Student: Which surface does this binder cover? The target is an ATP-grasp fold RimK-type domain-containing protein from Campylobacter, and the minibinder has 90 residues.

Target: MLLIATCKAYKEGNAALKNLQKRLENLHFQCELKAWQEINVKNLASNTLILPLAVWDYSLEYANFLHFLNELEKKKIHILNPSEILKMNADKSYLKILEKANLPIIPSVIFKQNELFDLNQIPFEKAVIKPLVGQSGNGVRFLEQKTPTKAEFPHGALIQPFIESVEELGEFCLIFFGGKFAYAIHRQTQKDWRANSNYGVKISPLKNPHKAYINLALKALKALNSSNLLYARVDLLPQKNGDAFINEVELIEPSLYFDFCENSLDEFIKNLLPFYQKANC

Starting binder: MELTRQEAADFLVELIEASAEELEFNLGEKKGPPFPQVAARNPDGDVLEFFLPLAAVQAIYDAKEAGASDEDLVRRKDEAQEEYRTFPGY

Predicted starting complex, target first:
Amino acid sequence: MLLIATCKAYKEGNAALKNLQKRLENLHFQCELKAWQEINVKNLASNTLILPLAVWDYSLEYANFLHFLNELEKKKIHILNPSEILKMNADKSYLKILEKANLPIIPSVIFKQNELFDLNQIPFEKAVIKPLVGQSGNGVRFLEQKTPTKAEFPHGALIQPFIESVEELGEFCLIFFGGKFAYAIHRQTQKDWRANSNYGVKISPLKNPHKAYINLALKALKALNSSNLLYARVDLLPQKNGDAFINEVELIEPSLYFDFCENSLDEFIKNLLPFYQKANC
Amino acid sequence: MELTRQEAADFLVELIEASAEELEFNLGEKKGPPFPQVAARNPDGDVLEFFLPLAAVQAIYDAKEAGASDEDLVRRKDEAQEEYRTFPGY
């Protein structure tokens, strides 16, 4: 059985994940969507495979989510991506692994859980602060807006310079299935009033991204021991000179933008089947 | 009344529809991030994502319950969206 793990506020996931379920069912696989909070690990069949593609609130219940992953490990229940990768990726401290590999991350200062904020260490004139454990931009703000507190960032904080090119060039989201580049998405804030009065982020296919971006993303995945995962998304901030910063690597619940790229569901399922066959052995 | 994430997403759709051109919200409404995020298609066929933190949507809802005009609610939504548009890597 395949379980697409959702969250309690969105037990039905979204249209893309329902389409994935329908496509899997048409291929004669049992596939259910279920909130990760409602999965009773003790009662799971040993051949269950979990896909955490809609655990959109794990950062709000982080201790419970880690406990859930630990229970899966104890019962030897398969989850893709693997539990150790999910734990590494949930904490943005993974960016320091990329930095040590000499990869171009956004310059980053980290205050871990239980560290006092020392803002004198911040060398950035215009800075953004983010929770180390966070999702979907929750808790992200300009640092100068107010002094951060431990209560605001209970799991620690990441401080980075604001990358001005994002307003003009947007963000490139490179999607990988089974360690191979599948397709890319361009995310661009709208400044054109024709495109809905400045209030949306336009999502479009990024056709034929430069090989240098694909190679950079592959290096990031390799540095995180993540080269052969079922799925990955590497988010890049392109620069005017042709370089890029690695913004994030998403290995837990990324939007994979199935509705935007032809054959994306089929490519995902093609890469899923070998893992599912192993789980059923 | 404190909004659930689902109720906040529904309210965000209402605010966007009150202030925007013809948008089609049938791309899987009531999306699943930990705060309201919705997707729509404009008449040109572009897909646009909209989001606000739950607390921001809640504040606009509280203003509605206190008797704020539809025009004021749209203004508050526009201001909140502009604040959150400037952050990279949602």

Tutor: It covers the target strand at V201 to I203, which pairs with the binder's second strand, and neighbouring Y199. Binder loops also reach target W56, S136 to N138 and a patch around F142. All structures and binding outcomes here are predictions, with no measurements behind them.

Student: Call the best design so far the template. What does L48M, in the binder's second strand, do to it?

Tutor: The predicted effect is neutral, so the template stays. Leucine rests against target K202. Methionine also reaches Q190 and G200, with no evident benefit.

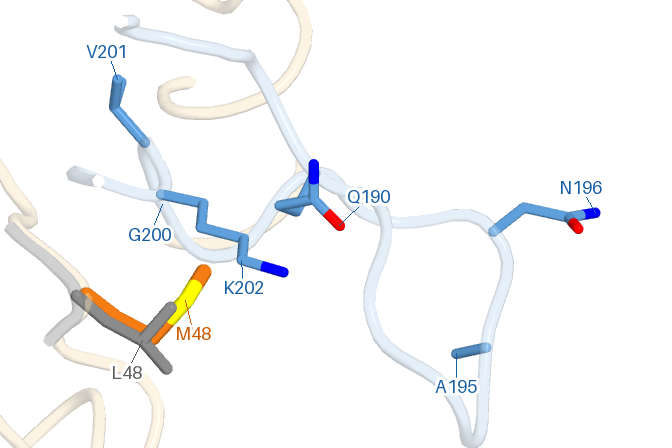
L48M is shown with the old side chain gray, the new one orange, and target residues including Q190, G200 and K202 blue. Each close-up shows one of several predicted models, with close polar atoms joined by dashes; some don't hold up in repeat predictions, and the text doesn't count them.

Student: And F50A, along the same strand?

Tutor: It is predicted to diminish binding greatly and is dropped. The phenylalanine lies against target Y199 and G200, and with alanine the binder cannot be placed reliably. A methyl group probably cannot replace the ring's broad surface.

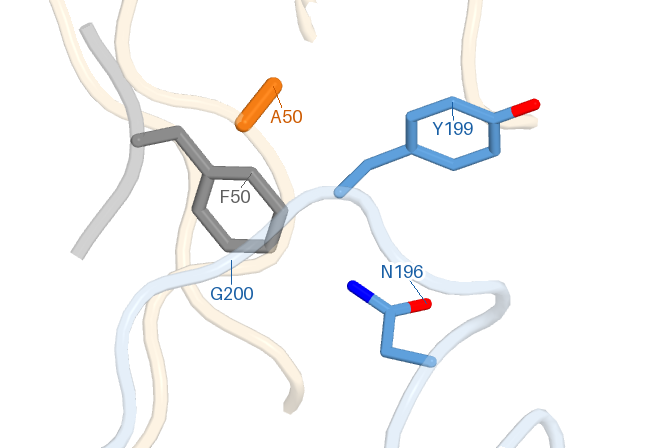
F50A is laid onto the earlier design's pose, beside target N196, Y199 and G200.

Student: What about F87Q, in the binder's tail loop?

Tutor: Binding is about as likely, by the model, and F87 stays. The ring meets target V140, R141 and F142, while polar glutamine keeps only V140, so the wider contact seems dispensable.

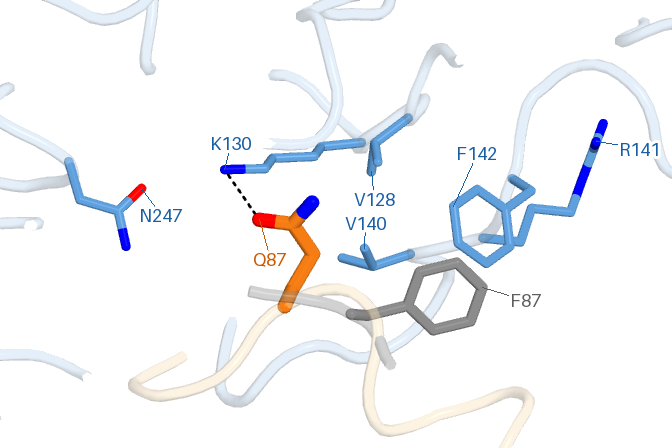
F87Q appears with target V140, R141 and F142.

Student: How do R5P in the first helix and F51K in the second strand fare together?

Tutor: The predicted effect is positive, and both enter the template. Binder position 5 shifts from target Y10 to A9. F51 has no steady contact, whereas lysine hydrogen bonds to the backbone of target S136, despite the like charge of R187 nearby. That bond may help, but the trial isolates neither replacement.

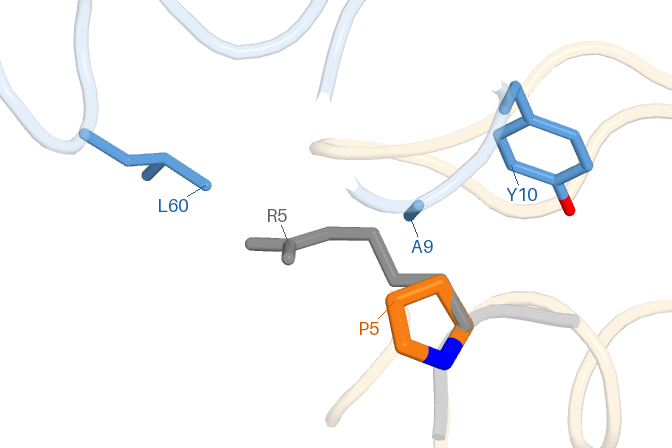
R5P appears with target A9, Y10 and L60.

Student: Suppose the loop replacement F35H comes with F50K?

Tutor: That design is far less likely to bind, by the model, and is set aside. Histidine keeps F35's contact with target S136 to N138 and adds hydrogen bonds to the backbone there. Lysine only grazes target Y199 and G200, where F50 covers both and N198. Given F50A, I suspect the lost ring at 50, though histidine may contribute.

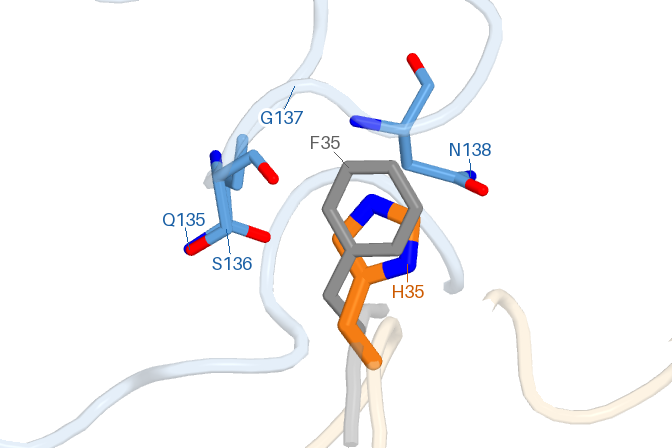
F35H is drawn beside target S136, G137 and N138.

Student: What follows from D46Q with E49W, both in the second strand?

Tutor: The predicted effect is strongly negative, so neither is kept. Glutamine still touches target K202 but loses aspartate's salt bridge to it. Tryptophan retains E49's backbone bond to target V201 and contact with I203, and also leans on V201. Elsewhere, binder E83 gains a hydrogen bond to target Q145, and binder F87 leaves target F162. Lost charge pairing, added bulk or both could be responsible.

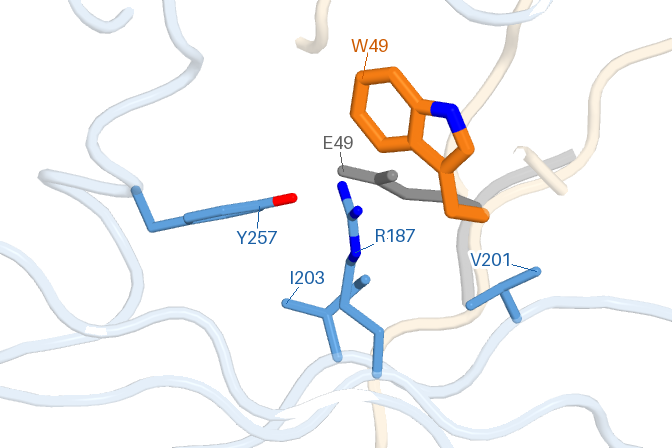
E49W is drawn with target R187, V201, I203 and Y257.

Student: How about E29V, in a binder loop?

Tutor: Predicted binding hardly moves, and the template stands. Glutamate sits near the like charge of target D259, while valine touches Y10. Binder K30 gains a salt bridge to target D259 and a backbone hydrogen bond with N14, and binder K31 bonds to target S136. These favorable-looking contacts do not explain the flat result.

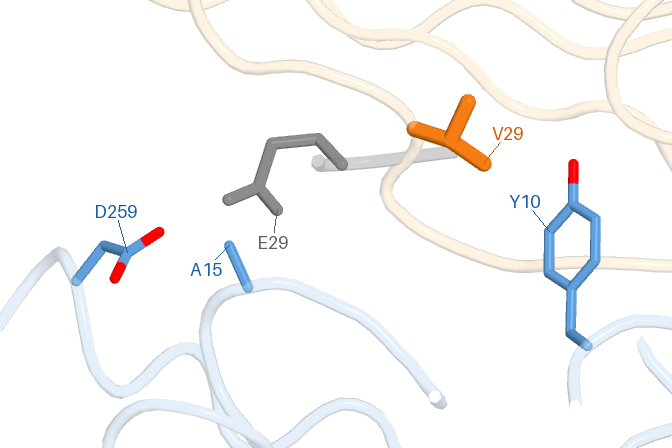
E29V appears with target Y10, A15 and D259.

Student: And K31G with P34L, further along that loop?

Tutor: Their predicted effect is neutral, and neither carries forward. Glycine loses lysine's hydrogen bond to target S255 and only brushes W56 and Y10. Leucine adds target L60 to proline's N138 contact. Binder K30 takes up the S255 bond, though near positive target R233, and binder F35 leaves target S136. Gains and losses may cancel.

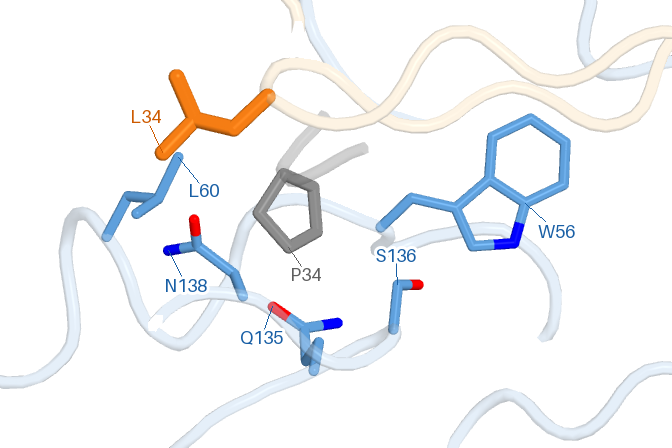
P34L is shown with target W56, L60 and N138.

Student: What does P34E do alone?

Tutor: It is predicted to boost binding and joins the template. Position 34 trades target N138 for L60, and binder D78 gains a hydrogen bond to target S197. Leucine reaches L60 too, so that contact is no clear explanation. A small shift in how the binder sits may matter.

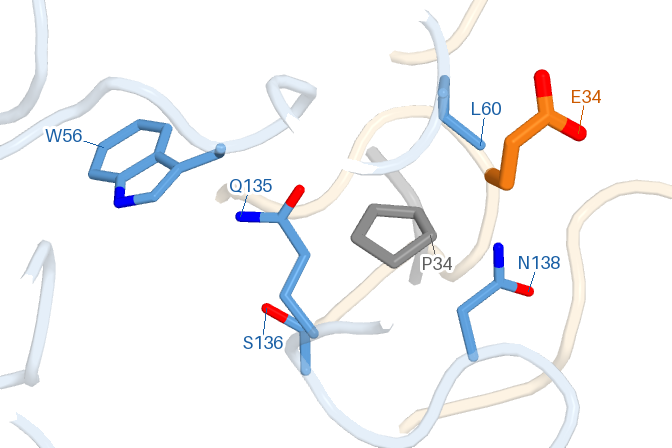
P34E is shown with target W56, L60 and N138.

Student: What about E82V, in the third helix?

Tutor: The design is no more or less likely to bind, by the model, so E82 remains. Glutamate only skims target Y199, and the shorter valine finds no lasting partner.

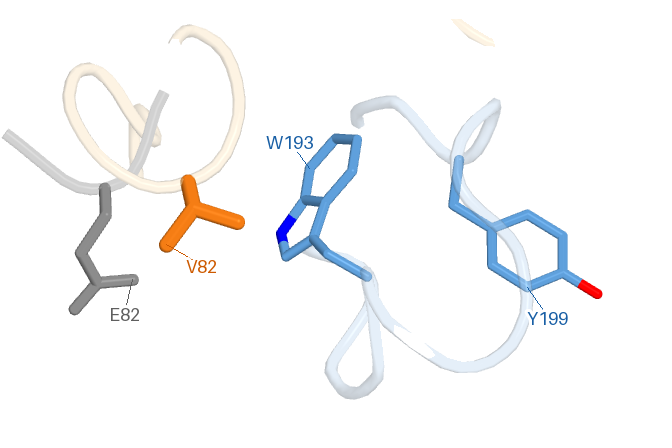
E82V appears with target W193 and Y199.

Student: And E82Y?

Tutor: Again the predicted effect is neutral, leaving the template alone. Tyrosine does settle against target Y199, as aromatic rings often do, but this position seems to contribute little.

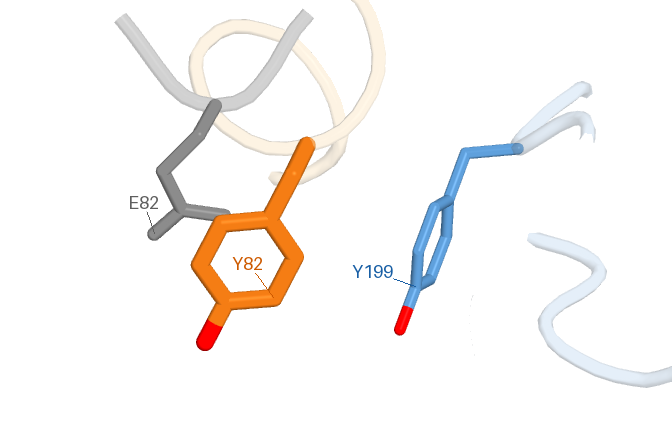
E82Y appears beside target Y199.

Student: How does P5M fare with R85M, in the third helix?

Tutor: The pair is predicted to diminish binding and is dropped. Proline touches target A9 and Y10 in this template, methionine only Y10. At 85, a salt bridge to target E167 gives way to contacts with V128, R141, F142 and F162. Nonpolar contact may not repay the lost charge pair, but either replacement could carry the cost.

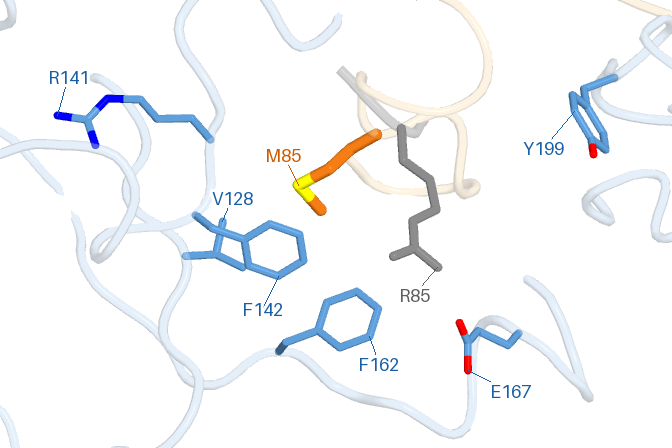
R85M is drawn with target V128, R141, F142, F162 and E167.

Student: What happens with F87I?

Tutor: Predicted binding is essentially unchanged, and F87 stays. Here the ring meets target F142 and F162, and isoleucine only F142. As with glutamine, less contact appears tolerable.

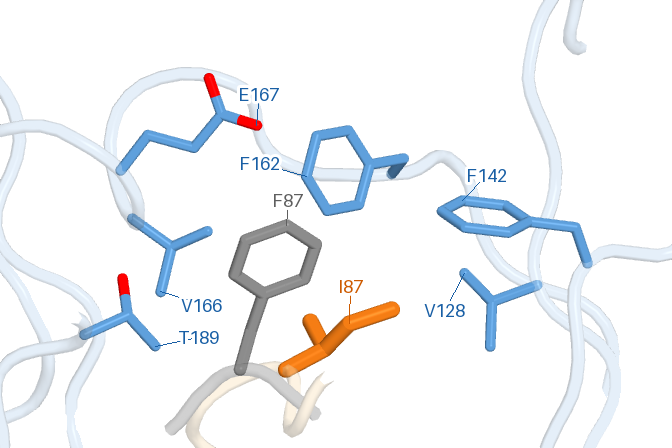
F87I is drawn with target V128, F142 and F162.

Student: And F35M, back in the loop?

Tutor: This design is more likely to bind, by the model, and becomes the template. Both side chains lie along target S136, G137 and N138. Further off, binder T86 gains target F162 and binder F87 gains V128, while binder Y90 loses target K130. Flexible methionine may let the binder settle differently, though the local contacts show no reason for the gain.

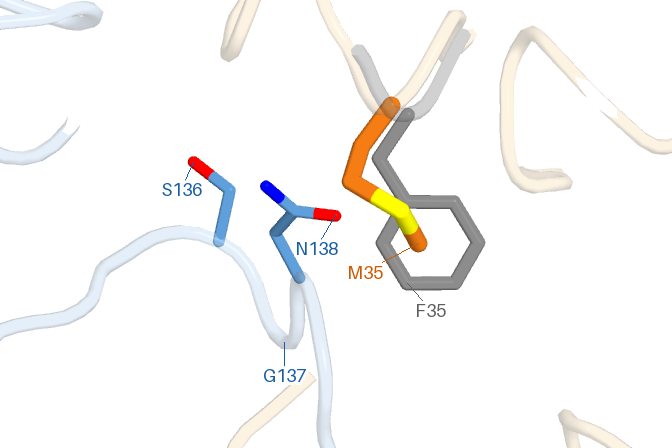
F35M is shown beside target S136, G137 and N138.

Student: What does Q81L do in the third helix?

Tutor: Its predicted effect is neutral, so it is not kept. Glutamine lightly touches target S197 and N198. Leucine sits against target Y199, as binder D78 now does, but binder E83 loses its hydrogen bond to target Q145, perhaps an even trade.

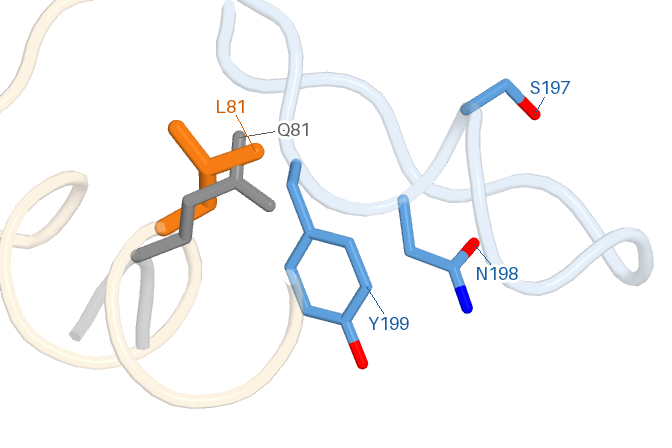
Q81L appears with target S197, N198 and Y199.

Student: How about the loop replacement K31H?

Tutor: Binding is about equally likely, by the model, and K31 remains. Histidine keeps the contact with target W56 but loses the S255 hydrogen bond, which therefore looks optional. Binder F87 also swaps target R141 for F162, and binder P88 reaches target R187.

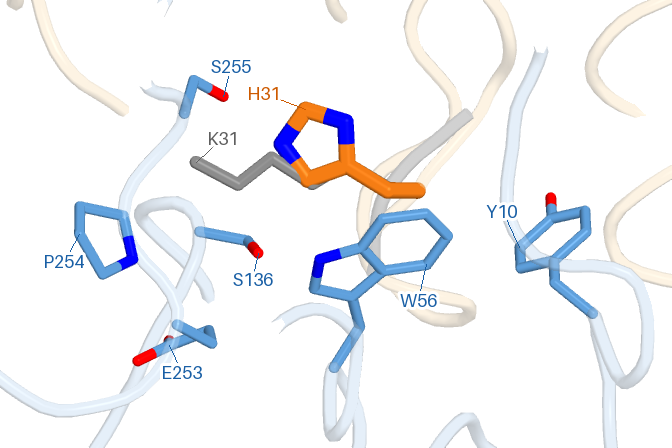
K31H is drawn with target Y10, W56 and S255.

Student: And E49Y, in the second strand?

Tutor: The predicted effect is neutral, and the template holds. Tyrosine preserves the backbone bond to target V201 and the I203 contact, while binder P5 loses target Y10. Since a ring is tolerated here, suspicion for the earlier D46Q and E49W loss leans toward D46Q, although tryptophan is larger and the template differs.

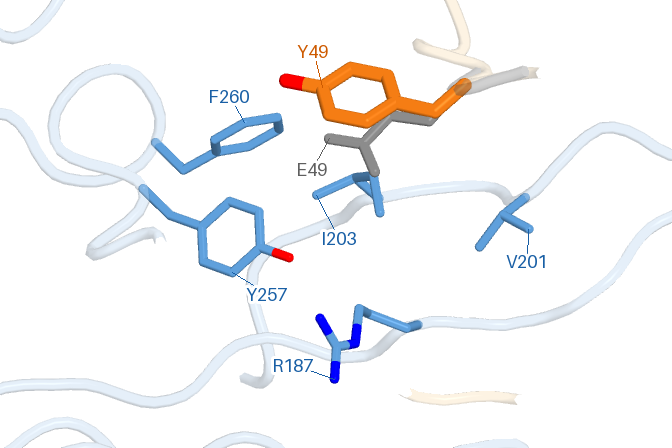
E49Y is drawn with target V201, I203 and Y257.

Student: Which design ranks highest overall?

Tutor: The one carrying R5P, P34E, F35M and F51K. By the model, it is far more likely to bind than the start, and its interface is confidently predicted.

Its sequence: MELTPQEAADFLVELIEASAEELEFNLGEKKGPEMPQVAARNPDGDVLEFKLPLAAVQAIYDAKEAGASDEDLVRRKDEAQEEYRTFPGY

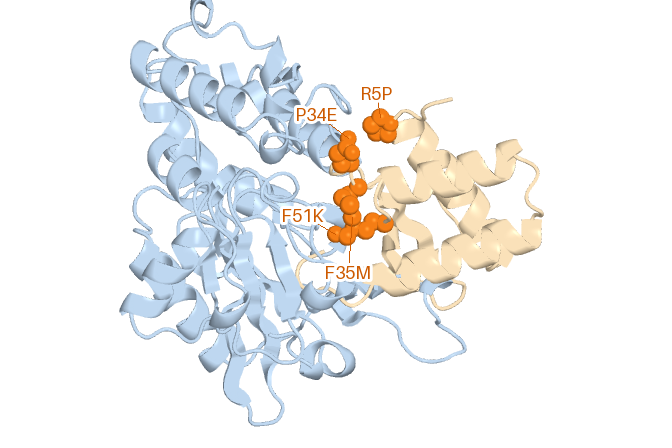
The whole final complex shows the target pale blue and the binder pale orange, with side chains that differ from the start as orange spheres.

Student: So what does this target want from a binder?

Tutor: The predictions favor a strand whose positions 47 and 49 pair with the backbone of target I203 and V201. They favor phenylalanine at 50 against target Y199 and G200, and probably an acid at 46 facing K202. In the binder loop, they prefer glutamate at 34 near target L60 and methionine at 35 along S136 to N138. Proline at 5 and lysine at 51 are supported only as a pair.

They argue against a tiny side chain at 50 and probably a charged one. They also caution against giving up the salt bridges at 46 or 85, though that evidence comes from paired replacements, and R85 lies by target Q190 and K191 in the final design. Binder positions 29, 31, 48, 81, 82 and 87 tolerate the replacements tried, and extra contact there brings no predicted gain.